The starting design was a 124-residue nanobody (VHH) modelled against 5-carboxymethyl-2-hydroxymuconate Delta-isomerase from Gammaproteobacteria. All structures and outcomes described here were computed, and none was measured in an assay.

Target: MPHCIIEYSKTVELSPSRLVEAVHQAVLETALFDASHIKTRAMAYEHYQLADNSKEFIHVTVRLHSGRTIQQKQQLTAMILQSLENLSLTKITITVEAVDIDSNSYAKLVIV

Starting design: QVQLQESGGGLVQPGGSLRLSCAASGFTFSDYAMSWVRQAPGEGREWVSDIPGRRGMAFYADSVKGRFTIARDNVKNTLYLLMDSLKSDDTAVYYCARVRIGHDGDEDNPYDHWGQGTQVTVSS

This is the structural model for those sequences.
């Protein structure tokens, strides 16, 4: 953990791999997580509706174990937002959230 | 062993300035995010500022934004808090704290090591 989930409008003028890299690197640079545990993925939406003046969107959800302070979660979301702002996109709404999971019901298996 | 040692506290008049230092040893300092946390008499601990290990931006509590600056020197393994325009409400013991790196597990403590603290008193 964490799982970093990127949802975006398909028409955004940015390669998906650059988007994934920008989010992944921002999460790594928080030093909140073991680098080997960070998992980042993106999915494009073909059908969506946004408020007036927005043409595109990017939304990032970071799912993490509970126990972080609100300030650490604010730092996490702000660093992701800053990394995406540095991509110089226009007419876009960018949102980021951190979501605590129930660590007692989380299961993980690594098959080597 | 991990060690955090704060210094630079003292008595200062309102409007004055102080620089706090936190000497770190026993771990790779640049791998860890660090925090300043303060505790006023009879109150709980209040987060003051965070700084990432290598790159990224510092963050501040609203009560100190624009007056305090967090900095780190990864060569000297030292964390700093530069405090300007001090107010009586800033009177507290100031701690440096190492932010826990998360694991896949049930870990509830956001900090894994604390310094002993340094007293800052703002009084006319």
């Amino acid at each position: 953990m964490p799982h970093c989930i990127i949802e975006y409008s398909k028409t955004v003028e940015l390669s998906p791999s650059r988007l994934v890299e920008a989010v992944h690197q921002a999460v790594l640079e928080t030093a909140l997580f073991d680098a080997s545990h960070i998992k980042t993925r993106a999915m494009a939406y073909e059908h969506y509706q946004l408020a007036d003046n927005s043409k595109e969107f990017i939304h990032v959800t970071v799912r993490l174990h509970s126990g972080r302070t609100i300030q650490q979660k604010q730092q996490l979301t702000a660093m992701i937002l800053q990394s995406l702002e540095n991509l110089s996109l226009t007419k876009i709404t960018i949102t980021v959230e951190a979501v605590d999971i129930d660590s007692n019901s989380y299961a993980k298996l690594v098959i080597v | 062993q991990v060690q955090l040692q704060e210094s630079g506290g003292g008595l200062v008049q309102p409007g004055g300035s102080l620089r706090l230092s936190c000497a770190a040893s026993g771990f790779t300092f640049s791998d860890y995010a660090m925090s300043w946390v303060r505790q006023a008499p009879g109150e709980g601990r209040e987060w003051v500022s965070d700084i990432p290990g290598r790159r990224g931006m510092a963050f501040y509590a609203d009560s100190v934004k624009g007056r305090f600056t967090i900095a780190r020197d990864n060569v000297k393994n030292t964390l700093y808090l530069l405090m300007d325009s001090l107010k009586s409400d800033d009177t507290a013991v100031y701690y440096c704290a190492r932010v826990r790196i998360g694991h896949d597990g049930d870990e509830d403590n956001p900090y894994d090591h604390w310094g002993q603290g340094t007293q800052v008193t703002v009084s006319s």

Numbering runs sequentially along each chain and follows no antibody scheme. The binder's framework and CDR2 lay against helical parts of the target. Binder W47 rested on target Q71, P52 on M79, M57 on Q82, and F59 across Q75, A78 and M79, while binder R55 formed a salt bridge with target E29.

CDR3 mainly met the target's loops. Binder R100 made a backbone hydrogen bond to target R68, I101 leaned on target F33 and D34, and G102 paired backbones with target L32. Binder D104 engaged target M1 and K108, and P110 met target T69 and Q72. Every replacement below was made in the binder, and each mutant was built from and compared with the incumbent, the best design up to that point.

## Mutant 1: F59G

F59G had a negative predicted effect, and the starting design remained the incumbent. In CDR2, the phenyl ring had covered target Q75, A78 and M79. Glycine has no side chain to bury this helical surface, which may explain why the mutant could not be placed reliably on the target.

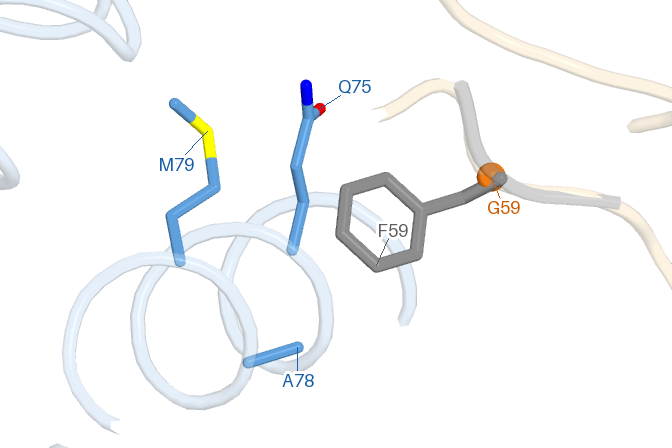
F59G laid onto the incumbent's pose, with the old side chain in gray, the new residue in orange and target Q75, A78 and M79 in blue. These views use one predicted model apiece and draw its polar contacts as dashes; the text counts only contacts that most of the models share.

## Mutant 2: G105P

The predicted effect of G105P, in CDR3, was negative. The glycine had only grazed target H65, yet the mutant had no dependable binding pose and was dropped. With so little direct contact to lose, a plausible cause was the restriction that proline places on the loop's backbone.

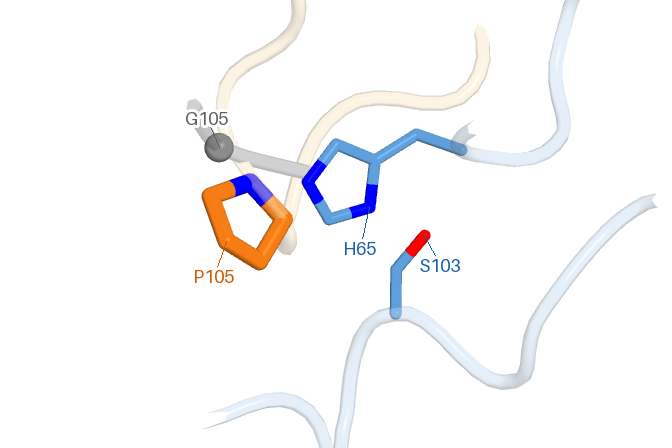
G105P with target H65 and S103.

## Mutant 3: D104S

For D104S the prediction was negative, and the incumbent stood. The CDR3 aspartate had hydrogen-bonded to the backbone of target M1 and formed a salt bridge with target K108. Serine can form hydrogen bonds but is shorter and uncharged, so loss of the charge pair may have been what left the mutant's placement uncertain.

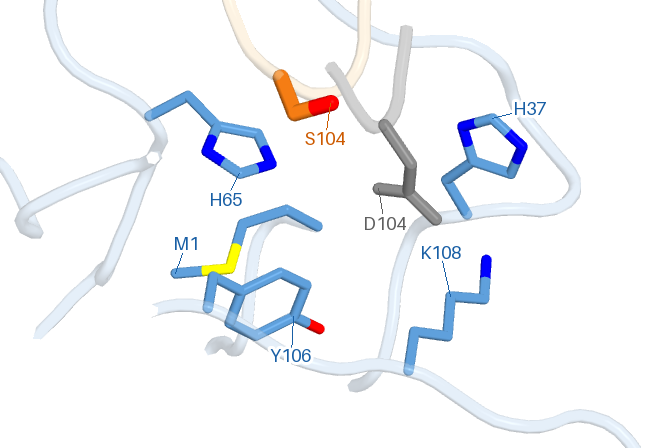
D104S laid onto the incumbent's pose, with target M1, H37, H65, Y106 and K108.

## Mutant 4: Y32R and F59Y

Together, Y32R and F59Y had a negative predicted effect, and neither was kept. Binder Y32, in CDR1, had made marginal contact with target A31, while F59 lay over target Q75, A78 and M79. The mutant added a positive charge at the first site and a hydroxyl at the second, and gave no trustworthy pose. Either replacement, or both, could have been responsible.

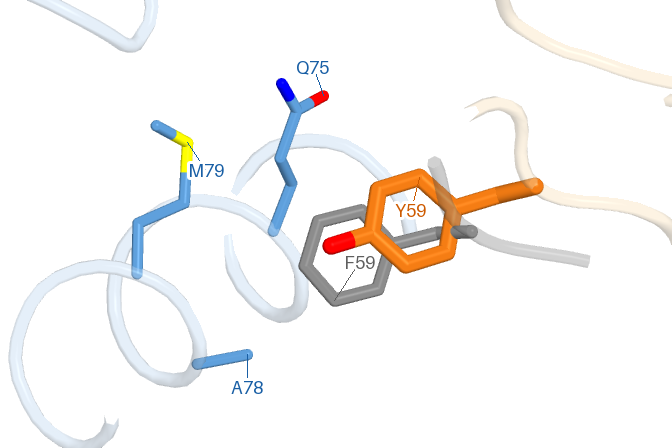
F59Y with target Q75, A78 and M79.

## Mutant 5: F59N

F59N was negative in its predicted effect and was set aside. No well-defined complex emerged. A small polar amide probably substituted poorly for the ring against the methyl group of target A78 and the thioether of M79. As with glycine, the result suggested a need for nonpolar bulk here.

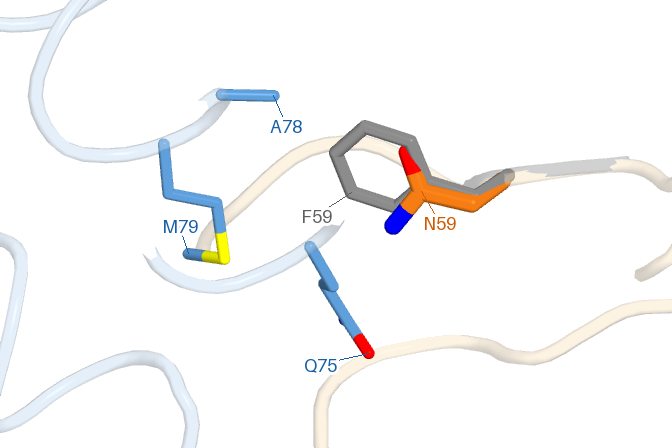
F59N laid onto the incumbent's pose, beside target Q75, A78 and M79.

## Mutant 6: D104Y

The replacement D104Y gave a negative predicted effect, leaving the incumbent unchanged. A bulky neutral ring took the place of the carboxylate that had engaged target M1 and K108, and the binding mode became uncertain. Since small serine and large tyrosine had both fallen short, the missing charge was a simpler explanation than size alone.

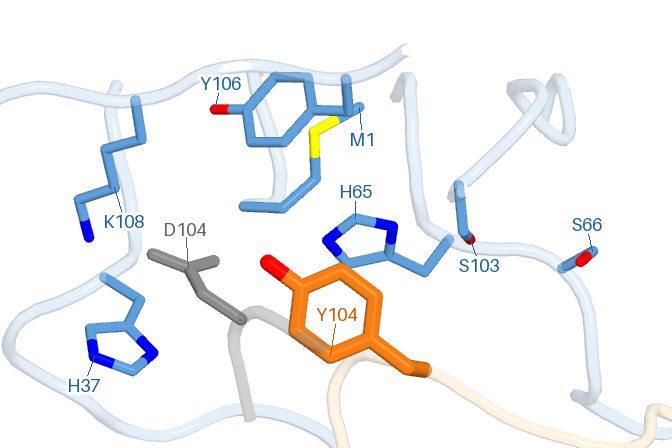
D104Y laid onto the incumbent's pose, among target residues including M1, H37, H65 and K108.

## Mutant 7: F59W and I101L

When F59W was combined with I101L, the predicted effect was negative, and the pair was discarded. Binder F59 had covered target Q75, A78 and M79, and I101, in CDR3, had rested against target F33 and D34. Both sites stayed hydrophobic, yet no reliable pose was found. The larger indole or leucine's different branching may have fitted poorly, but their contributions could not be separated.

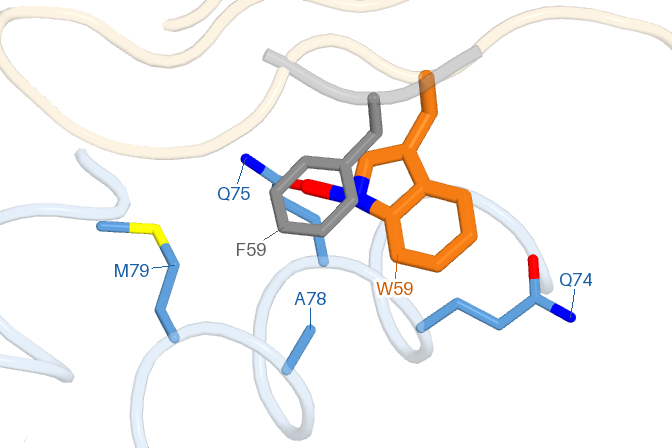
F59W with target Q74, Q75, A78 and M79.

## Mutant 8: Y32D

Y32D produced a negative predicted effect and was not retained. The CDR1 tyrosine had merely brushed target A31, so its contacts did not explain why the mutant lacked a settled pose. The ring may have supported the binder's own loops, or the added charge may have been unfavorable.

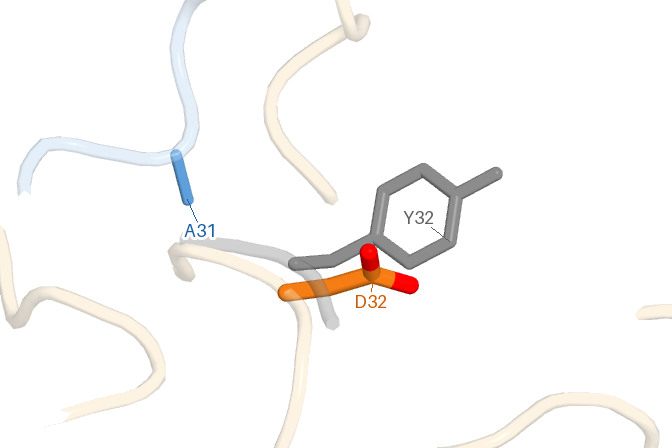
Y32D beside target A31.

## Mutant 9: P110K

With P110K, the predicted effect was negative, so the starting design again stood. The CDR3 proline had sat against target T69 and made a backbone hydrogen bond to target Q72. The mutant could not be positioned with confidence. Long, charged and flexible, lysine probably reproduced neither the compact fit of the ring nor its restraint of the backbone.

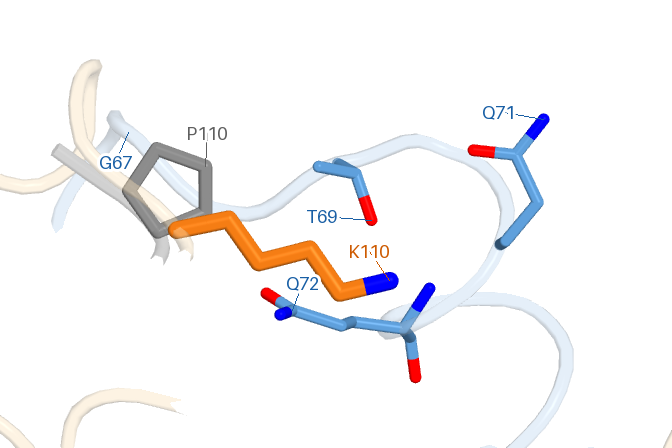
P110K laid onto the incumbent's pose, with target G67, T69, Q71 and Q72.

## Mutant 10: G105T and E107Q

G105T and E107Q, both in CDR3, jointly had a positive predicted effect, and this mutant became the incumbent. Whereas G105 had only grazed target H65, T105 settled against target K108. Position 107 stayed peripheral: the glutamate had skimmed target S66 and G67, and the glutamine lightly touched these along with H65 and S103.

Neighboring residues also gained contacts. Binder D104 now paired backbones with target M1, and both D104 and D106 made backbone hydrogen bonds to target H65. Added packing from threonine, or removal of a charge from this acidic stretch, may have seated the loop better, but neither replacement was tried alone.

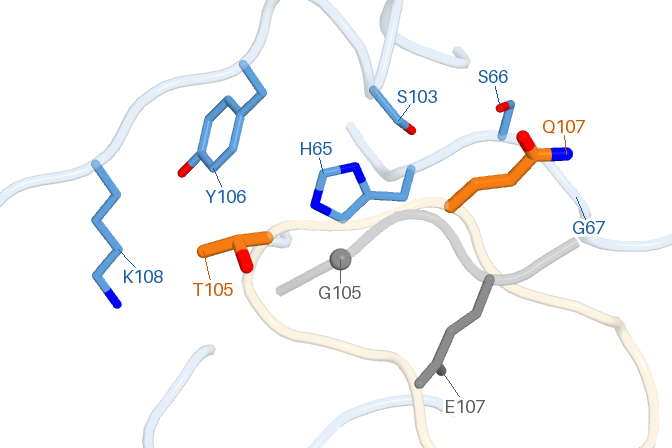
G105T and E107Q with target H65, S66, G67, S103, Y106 and K108.

## Mutant 11: F59N and G102E

Against the new incumbent, F59N with G102E had a strongly negative predicted effect, and neither was carried forward. Binder F59 had lain on target Q75 and A78, and G102 had shared a backbone hydrogen bond with target L32. The mutant had no credible pose. Glutamate may have crowded the close approach of the backbones, but F59N had already been unfavorable alone, so the share due to G102E was unknown.

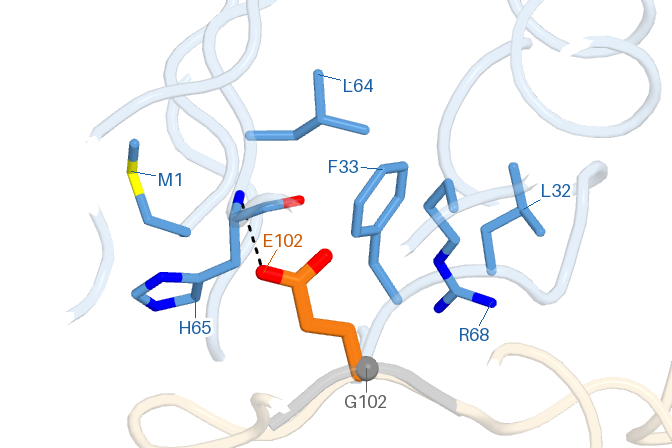
G102E with target M1, L32, F33, L64, H65 and R68.

## Mutant 12: Q107P

The predicted effect of Q107P was strongly negative, and glutamine stayed. Its light contacts with target H65, S66, G67 and S103 seemed too slight to account for the loss of a reliable pose. Proline removes a backbone amide hydrogen and limits rotation, and may thereby have distorted the adjoining stretch of CDR3.

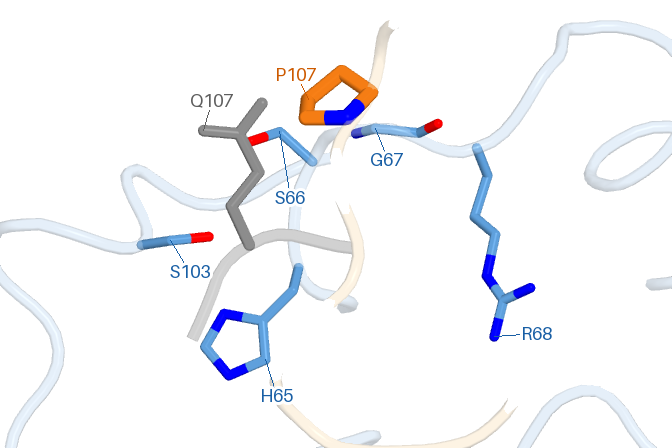
Q107P laid onto the incumbent's pose, with target H65, S66, G67, R68 and S103.

## Mutant 13: F59Y

On its own, F59Y had a large negative predicted effect and was rejected. Phenylalanine had rested on target Q75 and A78, whereas the tyrosine mutant could not be placed convincingly. The side chains differ only by a hydroxyl, which suggested that the site lacked either room or a hydrogen-bonding partner at the tip of the ring.

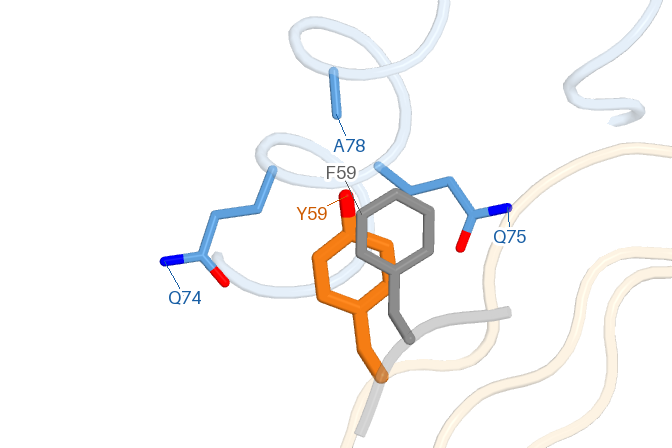
F59Y with target Q74, Q75 and A78.

## Mutant 14: P52M

P52M, in CDR2, had a strongly positive predicted effect and joined G105T and E107Q in a new incumbent. Proline had reached only target M79. Methionine kept that contact and extended to target T30, L32 and Q75. Nearby, binder D50 gained packing and a hydrogen bond with target Q75, and binder M57 came to rest on target M79.

The long, flexible, nonpolar side chain probably filled space between target L32 and M79 that proline had left open. Freeing the backbone from the proline ring may also have helped its neighbors settle.

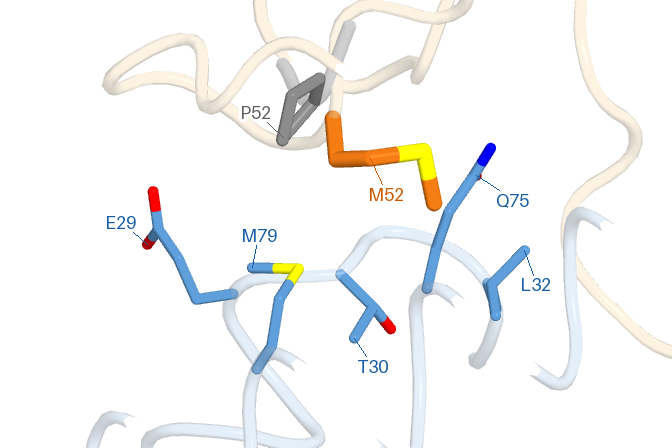
P52M with target E29, T30, L32, Q75 and M79.

## Mutant 15: R100Q

For R100Q the predicted effect was positive, and the replacement was carried into the incumbent. Arginine and glutamine made the same backbone hydrogen bond from CDR3 to target R68, so the contacts did not explain the gain. Removing a positive charge near that target arginine may have eased repulsion.

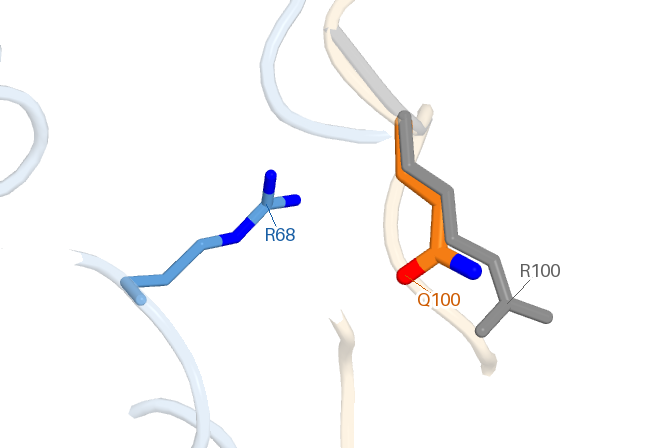
R100Q beside target R68.

## Mutant 16: D104Q

D104Q was strongly negative in its predicted effect, and the incumbent was retained. Aspartate had made backbone hydrogen bonds with target M1 and H65, nestled against H37 and K108, and formed the salt bridge to K108. Glutamine held no consistent contact with the target.

The disruption spread along CDR3. Binder T105 left target K108, and binder D106 and D108 lost their backbone hydrogen bonds to target H65 and S66, respectively. A new contact between binder H103 and target H65 did not compensate. Taken with the serine and tyrosine mutants, this suggested that the short, charged side chain anchored this part of the loop.

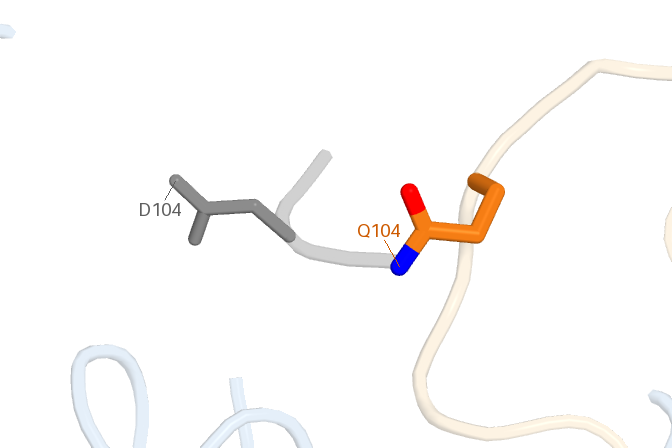
D104Q with the incumbent laid onto the mutant's pose, where no target residue is near enough to be drawn.

## Mutant 17: N109D

The predicted effect of N109D was about neutral, and the incumbent was left as it was. Asparagine and aspartate alike made only glancing contact with target G67 and R68, and the new charge formed no salt bridge with that arginine. Binder D106 lost its backbone hydrogen bond to target H65 without evident net cost.

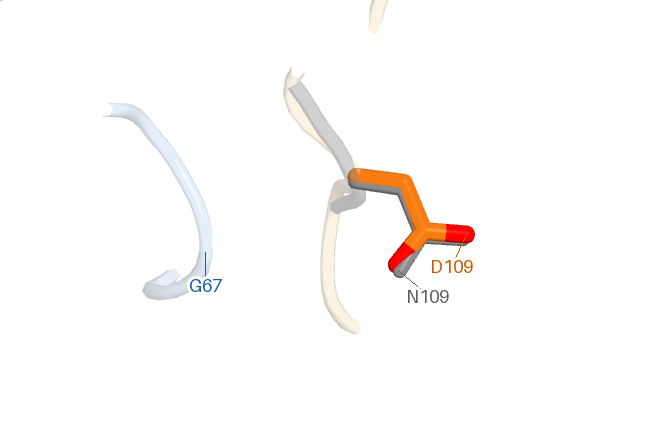
N109D beside target G67.

## The final design and the target's preferences

The best design overall was mutant 15, which carried P52M, R100Q, G105T and E107Q. Its predicted binding ranked far above that of the starting design, and its interface was modelled with confidence.

Final design: QVQLQESGGGLVQPGGSLRLSCAASGFTFSDYAMSWVRQAPGEGREWVSDIMGRRGMAFYADSVKGRFTIARDNVKNTLYLLMDSLKSDDTAVYYCARVQIGHDTDQDNPYDHWGQGTQVTVSS

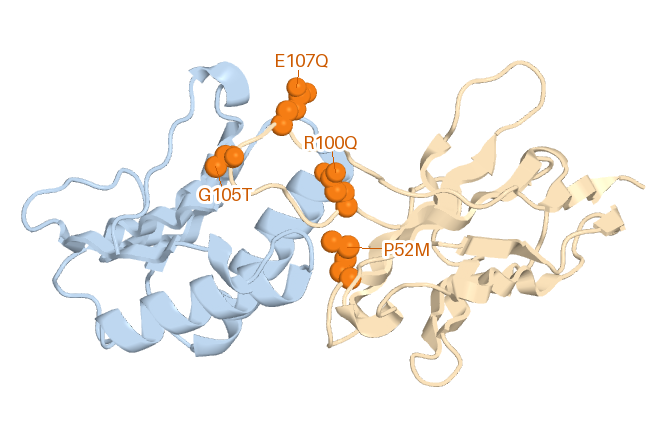
The final complex, with the target in pale blue, the binder in pale orange and the side chains that differ from the start as orange spheres.

Against the target helix bearing Q75, A78 and M79, the predictions favored well-fitted nonpolar side chains in CDR2: phenylalanine at binder position 59 and methionine at 52, the latter also reaching target T30 and L32. Binder W47, D50 and M57 completed this face but were not varied.

Against the target's loops, they favored aspartate at binder position 104, paired with target K108, along with threonine at 105 and glutamine at 107 in combination, neutral glutamine over arginine at 100, and proline at 110. Backbone hydrogen bonds ran along this loop, and binder D108 formed a salt bridge with target R68.

The predictions disfavored glycine or polar groups at binder position 59, even a single added hydroxyl, as well as neutral replacements at 104, proline at 105 or 107, lysine at 110 and aspartate at 32. Y32R, F59W, I101L and G102E appeared only in unfavorable pairs, so the case against each of them was weaker.